Scientist: The target is an anti-anti-sigma factor from Lentzea: MSRQSDGGVSVLTARAVDHDGIAVVVVSGEIDRITENSPLDEAFFAVRQSPAGLVIDLDGVTFFGSAGINMLVAVRREAASAGVPFAVVAETRLVLRPLEVSGVDALLSVHPALPDALAALRSAQPSPR

The starting design is a 63-residue minibinder: SPEEEDARQQLILEFLMKAFQFMFDEARAAGDREFRRRFEGELVQLHREYREHLAQIARREAQ

Modelled complex:
């Protein structure tokens, strides 16, 4: 009888938190083909609520595979289509290096900490005059 | 168009294969066996996706 125990299988949490109308999707764990839909679905749901901005916070990510890059590209497209400013929090080499090598970092607003990302989204908002 | 979406997907897969090949080579050179294994797994999956993408295009063209 085979076990369903998945020793070494990716575990990931993704949940949205509100920061003054900016949705922040906090991701922890490993992003791969098995886990990629959780952060993707959270971000898409958040964008569809018409937030003032969207942040994906990857500071808790312990592995960032090709699925993570695909997720960020897909979220960027969805946010742009909805007119939602989008930023990413990432500071570890394990996230920054895949973004740099793939060139995807040039498509994103990447910041080392959540306050930096929030400040960037607030200054990117069209100023009402 | 379906042709533009096929080209975009192919370009994304090619970028990802290059990126993970580079990171695999870095991990191997550094003796980082854990990341080398993980990046190898990513490459295997990316190459599988790439072959399936090309096969889908070929089936459409051969109709």
């Amino acid at each position: 009888m085979s076990r369903q125990s998945d020793g070494g299988v990716s575990v990931l949490t993704a949940r949205a938190v509100d920061h003054d109308g900016i949705a922040v999707v906090v991701v922890s764990g490993e992003i791969d083909r098995i886990t990629e839909n959780s952060p993707l679905d959270e971000a898409f749901f958040a964008v569809r609520q018409s937030p003032a901005g969207l942040v994906i916070d990857l500071d808790g990510v312990t592995f960032f595979g090709s699925a993570g890059i695909n997720m960020l590209v897909a979220v960027r497209r969805e946010a742009a289509s909805a007119g939602v400013p989008f930023a990413v929090v990432a500071e570890t080499r394990l996230v920054l290096r895949p973004l740099e090598v793939s060139g995807v970092d040039a498509l994103l607003s990447v910041h080392p900490a959540l306050p930096d990302a929030l400040a960037a989204l607030r200054s990117a908002q069209p100023s009402p005059r | 168009s379906p042709e533009e979406e096929d080209a975009r997907q192919q370009l994304i897969l090619e970028f990802l294969m290059k990126a993970f090949q580079f990171m695999f080579d870095e991990a191997r050179a550094a003796g980082d066996r854990e990341f080398r294994r993980r990046f190898e797994g990513e490459l295997v999956q990316l190459h599988r996706e790439y072959r399936e993408h090309l096969a889908q295009i070929a089936r459409r063209e051969a109709q």

Where do they meet?

Colleague: Two binder helices lie across the target. The first faces mainly helical residues, including Ser66, Ile69, Arg97, Pro98 and Val101. The second reaches loops carrying Glu30, Arg33, Phe63 and Gly65. All structures and outcomes here are computational estimates, not measurements.

Scientist: Take glutamate 42 to leucine, in helix 2. The glutamate rests against target Phe63 and Gly65 and hydrogen-bonds to Ser66, including its backbone.

Colleague: The mutant is predicted to bind worse than the start. No reliable bound arrangement emerges, possibly because leucine's side chain cannot accept those hydrogen bonds.

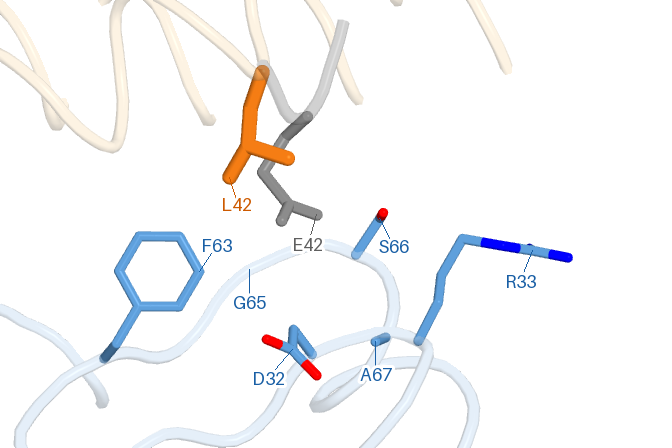
Glutamate 42 to leucine, with the old side chain gray, the new orange, and target residues including Phe63, Gly65 and Ser66 blue. Here and below, any dashes link polar atoms that lie close in one sampled model; the description keeps to bonds found in a majority of the models.

Scientist: What about arginine 8 to serine? In helix 1, the arginine sits near the target's similarly charged Arg77.

Colleague: The score is essentially unchanged, so the start remains the incumbent. Serine makes no lasting contact. Binder Phe22 gains target Arg97, and binder Arg38 pairs with target Asp32, without evident benefit. The repulsion probably costs little.

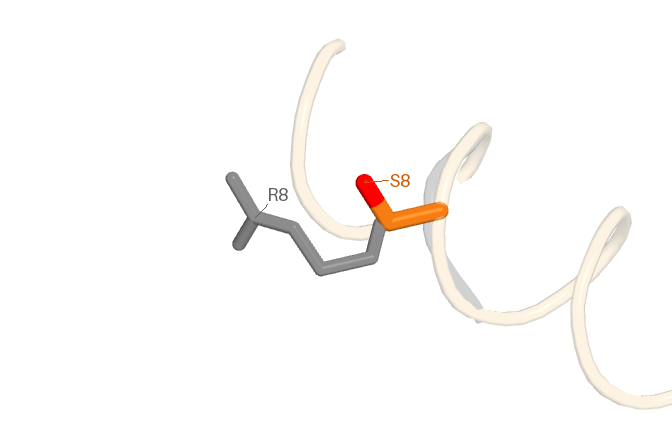
Arginine 8 to serine, with the old binder overlaid on the new pose.

Scientist: And arginine 38 to methionine? This helix 2 arginine forms a salt bridge with target Glu30 and leans on Phe63.

Colleague: That is computed to be unfavorable, and the binder's placement becomes uncertain. Methionine is long but uncharged, so losing the salt bridge is a likely cause.

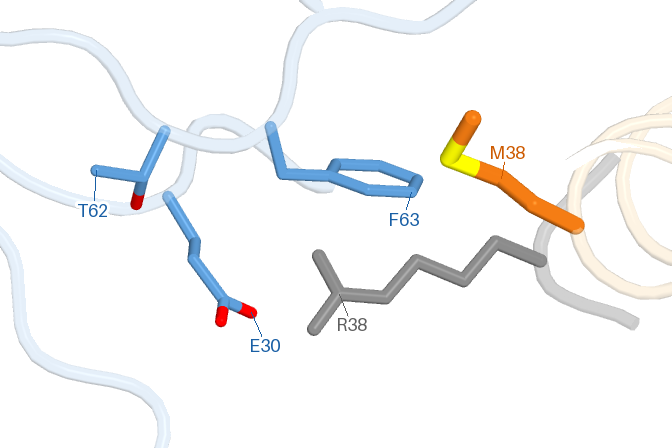
Arginine 38 to methionine, beside target Glu30, Thr62 and Phe63.

Scientist: In helix 1, Leu16 touches target Ser66 and Ile69. How does leucine 16 to methionine fare?

Colleague: It is far superior by the score and becomes the incumbent. Met16 keeps both contacts and adds target Asn70. Binder Ala19 and Phe20 also gain target Pro98, and Phe20 gains Phe64. The longer, unbranched side chain may let the whole helix settle more snugly.

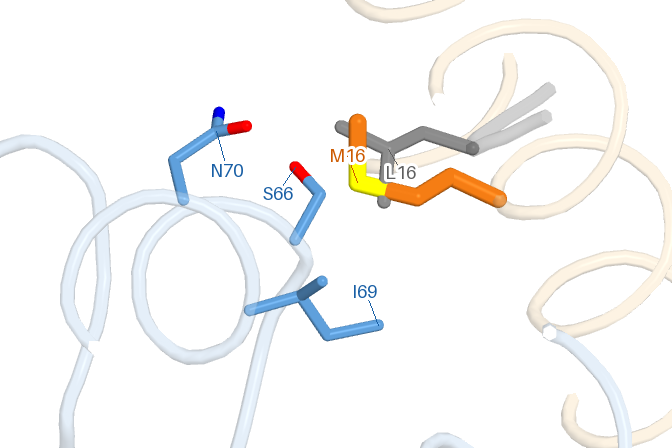
Leucine 16 to methionine, beside target Ser66, Ile69 and Asn70.

Scientist: With Met16 in place, consider phenylalanine 20 to leucine. One turn along, that ring meets target Phe64, Gly65, Ser66, Ile69 and Pro98.

Colleague: It is expected to hurt greatly. The complex has no dependable model, but leucine is presumably too small to cover the surface that the flat ring spans.

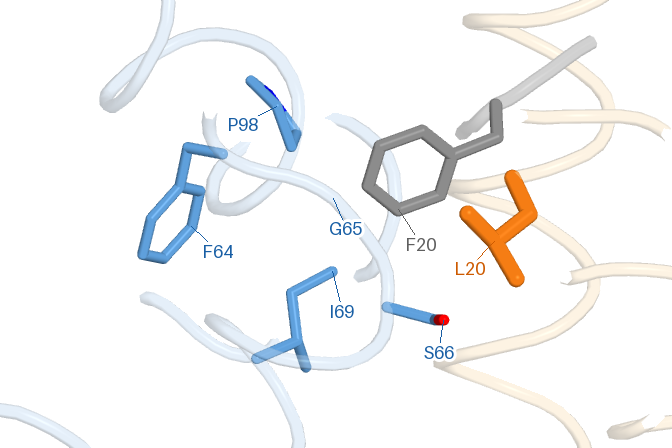
Phenylalanine 20 to leucine, among target Phe64, Gly65, Ser66, Ile69 and Pro98.

Scientist: What of arginine 38 to valine, replacing the partner of target Glu30 and Phe63?

Colleague: This mutant is far inferior by the score and cannot be placed with confidence. Valine probably lacks both the charge and the reach, and its branching near the backbone suits helices poorly.

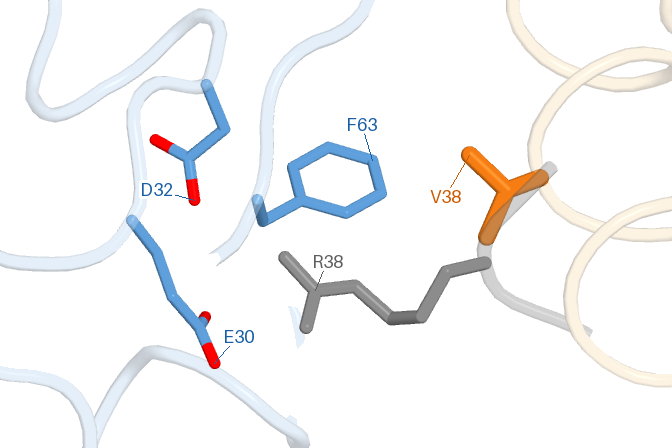
Arginine 38 to valine, near target Glu30, Asp32 and Phe63.

Scientist: Phe22, in helix 1, lies against target Arg97 and Val101. What does phenylalanine 22 to tryptophan do?

Colleague: The mutant is predicted to bind much worse. Tryptophan keeps Arg97 but loses Val101, while binder Met16 loses target Asn70. The bulkier ring may nudge the helix out of its close fit.

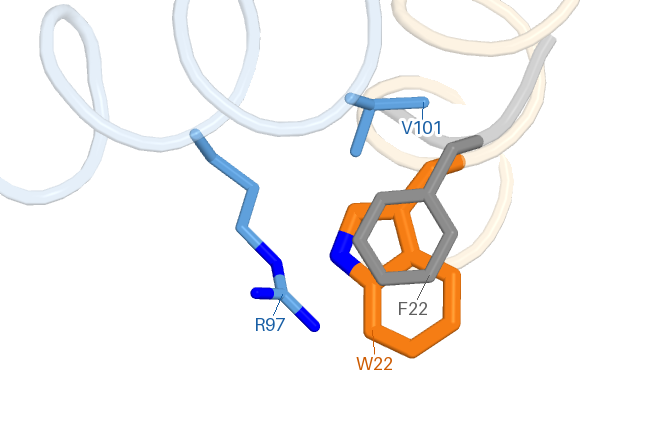
Phenylalanine 22 to tryptophan, beside target Arg97 and Val101.

Scientist: How about phenylalanine 20 to glutamine, where the ring spans target Phe64 through Ser66, Ile69 and Pro98?

Colleague: That is computed to be strongly unfavorable. Glutamine retains only Ser66. Binder Ala19 also loses target Val101, and binder Met23 loses target Arg97. A polar amide seems a poor replacement for a broad ring on this largely nonpolar patch.

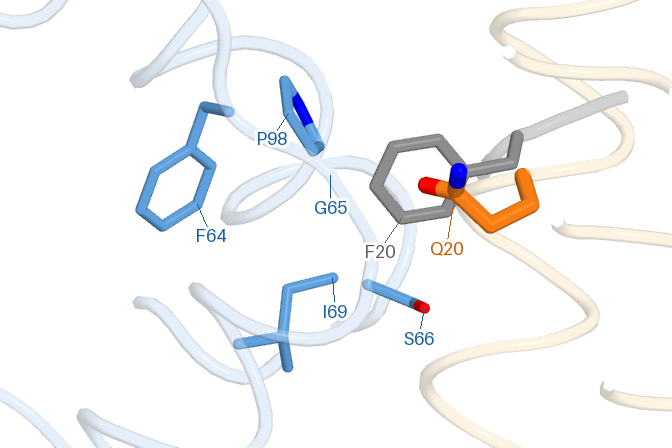
Phenylalanine 20 to glutamine, among target Phe64, Gly65, Ser66, Ile69 and Pro98.

Scientist: Ile12, in helix 1, only grazes target Val73. What happens with isoleucine 12 to leucine?

Colleague: It is expected to help greatly, so the incumbent now carries Leu12 and Met16. Leucine brushes target Ile69, Asn70, Val73 and Val104. Its shape and greater helix preference may both contribute, though such light contacts don't fully explain so large a gain.

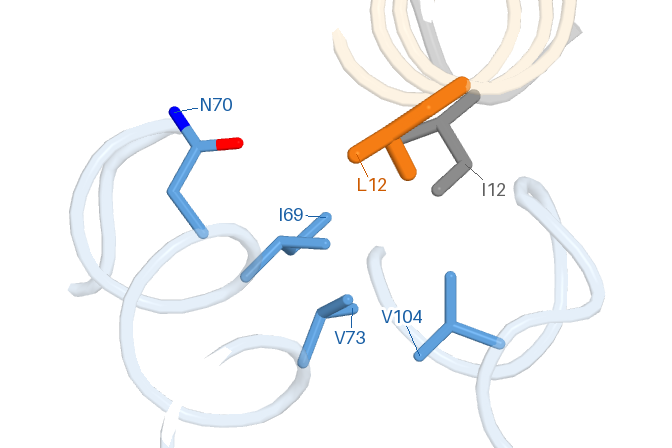
Isoleucine 12 to leucine, near target Ile69, Asn70, Val73 and Val104.

Scientist: Consider glutamate 42 to aspartate. The glutamate contacts target Phe63 and Gly65 while hydrogen-bonding to Ser66.

Colleague: By the score, it is far inferior. Aspartate touches Ser66 and keeps the hydrogen bonds, but leaves Phe63 and Gly65. The binder shifts, and its Phe15, Lys18 and Ala19 lose target Ser102, Val101 and Pro98, respectively. Making the same bonds with a shorter side chain may pull helix 1 out of position.

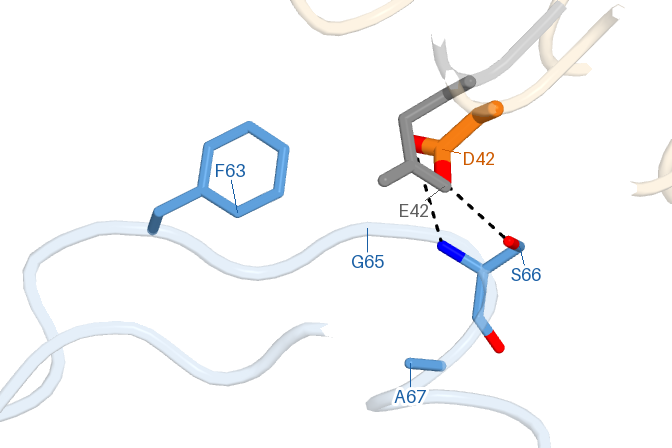
Glutamate 42 to aspartate, beside target Phe63, Gly65 and Ser66.

Scientist: And methionine 23 to glutamate? That helix 1 methionine sits against target Arg97 and Pro98.

Colleague: Predicted binding is much worse. Glutamate keeps only Pro98 and forms no salt bridge with Arg97. The position probably favors nonpolar packing, where an unpaired charge is costly to take out of water.

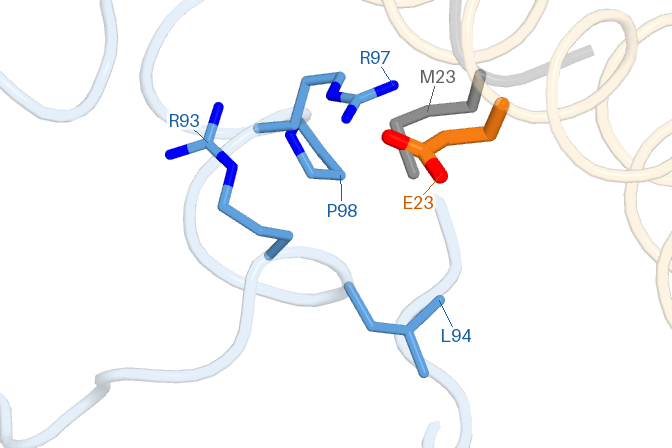
Methionine 23 to glutamate, near target Arg93, Leu94, Arg97 and Pro98.

Scientist: With Leu12 present, what about methionine 16 to leucine? The methionine touches target Ser66, Ile69 and Asn70.

Colleague: The reversal is expected to hurt badly. Leucine holds only Ile69, and binder Phe15, Lys18 and Ala19 again lose target Ser102, Val101 and Pro98. Methionine's reach appears to matter with either residue at position 12.

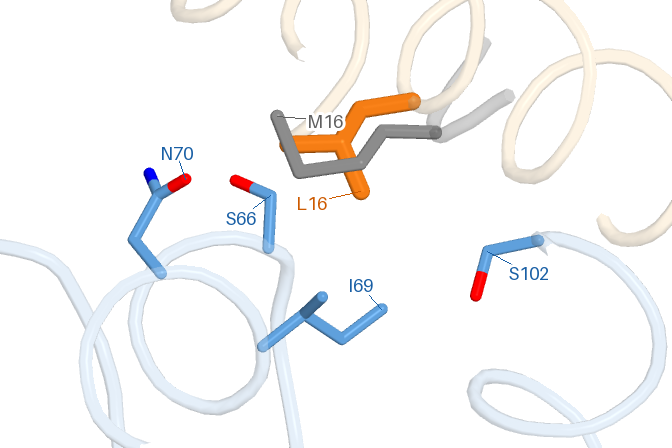
Methionine 16 to leucine, near target Ser66, Ile69, Asn70 and Ser102.

Scientist: In the incumbent, Arg38 pairs with both target Glu30 and Asp32 and rests on Phe63. How does arginine 38 to serine do?

Colleague: It is computed to be highly unfavorable, leaving no trustworthy placement. Like methionine and valine, serine removes the positive charge, which suggests that pairing with this acidic loop helps anchor the binder.

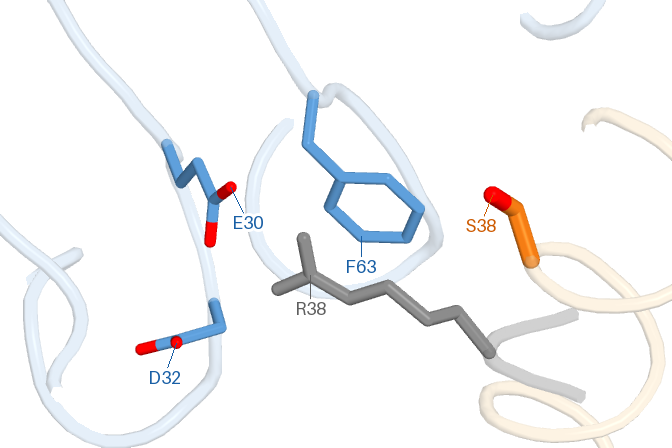
Arginine 38 to serine, near target Glu30, Asp32 and Phe63.

Scientist: Phe35, in helix 2, touches target Phe63 and Leu94. What of phenylalanine 35 to valine?

Colleague: That mutant is inferior by the score. Valine has no persistent contact with the target, probably because it is too short to reach those hydrophobic side chains.

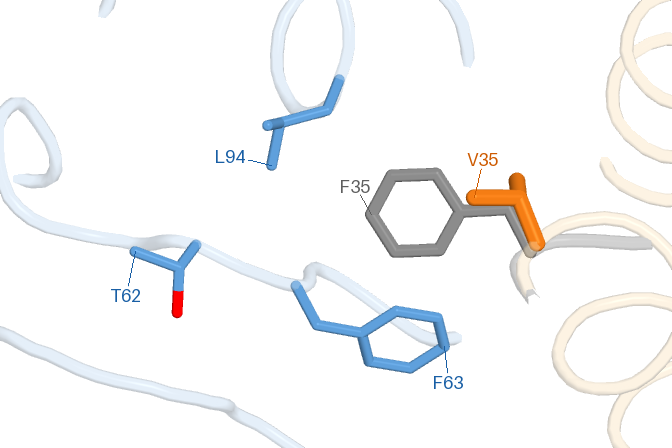
Phenylalanine 35 to valine, near target Thr62, Phe63 and Leu94.

Scientist: One turn along, binder Phe39 also meets target Phe63. What does phenylalanine 39 to glycine do?

Colleague: The mutant is predicted to bind far worse, and its bound position is unresolved. Removing the ring likely leaves a gap beside Phe63, and glycine may also loosen the helix.

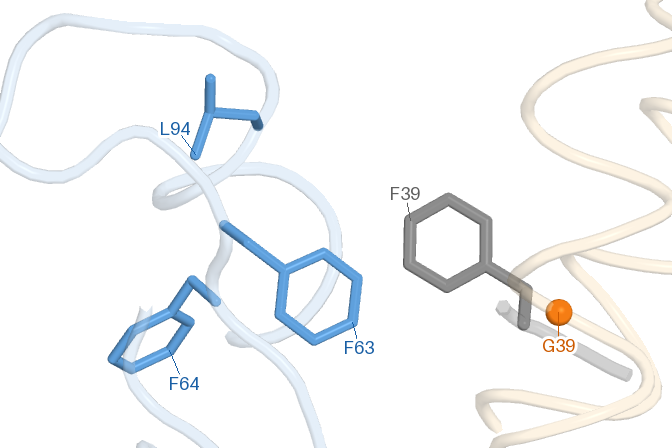
Phenylalanine 39 to glycine, near target Phe63, Phe64 and Leu94.

Scientist: And phenylalanine 15 to glycine? This helix 1 ring lies against target Ser102.

Colleague: That substitution is computed to be favorable and joins Leu12 and Met16 in the incumbent. Glycine only skims target Val101 and Ser102. The ring may have crowded this spot, but the contacts alone don't explain the gain.

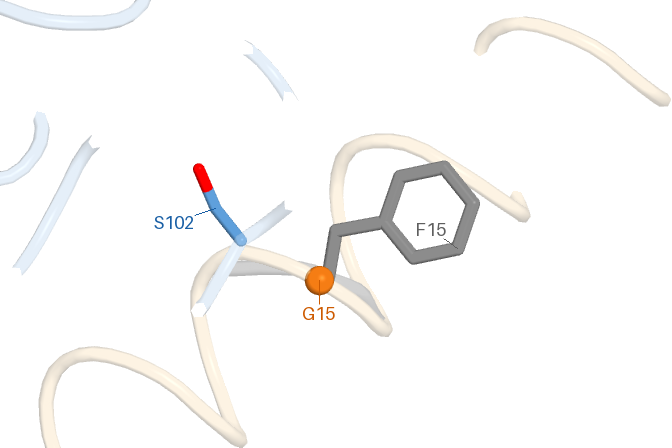
Phenylalanine 15 to glycine, beside target Ser102.

Scientist: What about phenylalanine 22 to serine, replacing the ring against target Arg97 and Val101?

Colleague: It is about level by the score, so the incumbent keeps Phe22. Serine touches both residues only faintly. Taken with tryptophan, this suggests that the position tolerates losing bulk better than gaining it.

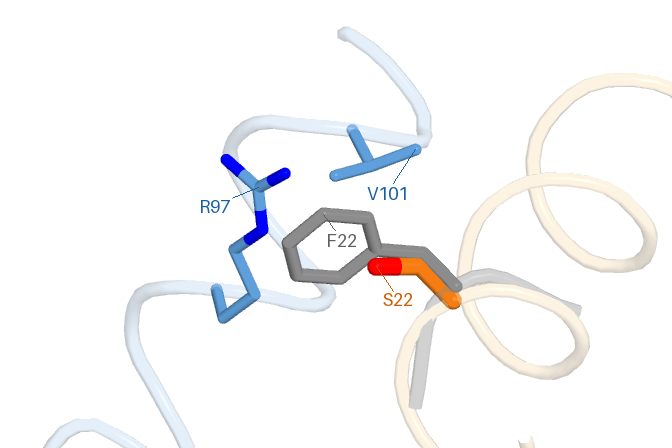
Phenylalanine 22 to serine, beside target Arg97 and Val101.

Scientist: Which design is best overall?

Colleague: The one combining isoleucine 12 to leucine, phenylalanine 15 to glycine and leucine 16 to methionine. It is predicted to bind far better than the start, with a confidently modelled interface. Its sequence is: SPEEEDARQQLLLEGMMKAFQFMFDEARAAGDREFRRRFEGELVQLHREYREHLAQIARREAQ

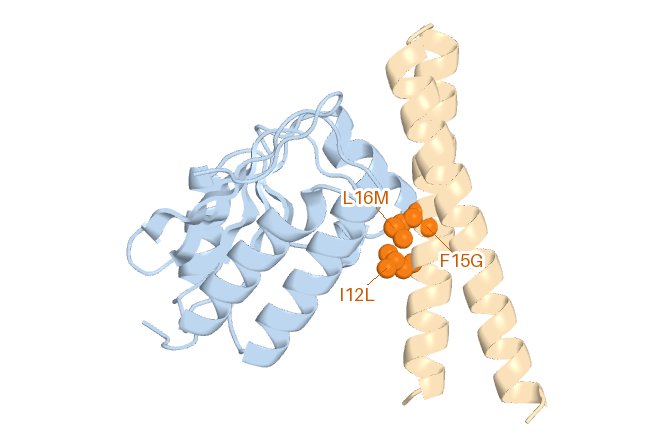
The final complex, with the target pale blue, the binder pale orange and side chains that differ from the start as orange spheres.

Scientist: So what does this target want from a binder?

Colleague: On helix 1, the predictions favor a closely fitted nonpolar face. That means leucine at 12 against target Val73, methionine at 16 reaching Ser66, Ile69 and Asn70, phenylalanine at 20 spanning Phe64, Ile69 and Pro98, and methionine at 23 along Leu94, Arg97 and Pro98. Glycine is preferred to phenylalanine at 15, while serine makes little difference at 8 or 22.

On helix 2, they favor aromatic rings at 35 and 39 around target Phe63, arginine at 38 to pair with target Glu30 and Asp32, and glutamate at 42, long enough to hydrogen-bond to target Ser66 without shifting the binder.

They argue against neutral residues at 38, a shorter or nonpolar side chain at 42, leucine at 16, tryptophan at 22, glutamate at 23, and removing the rings at 20, 35 or 39.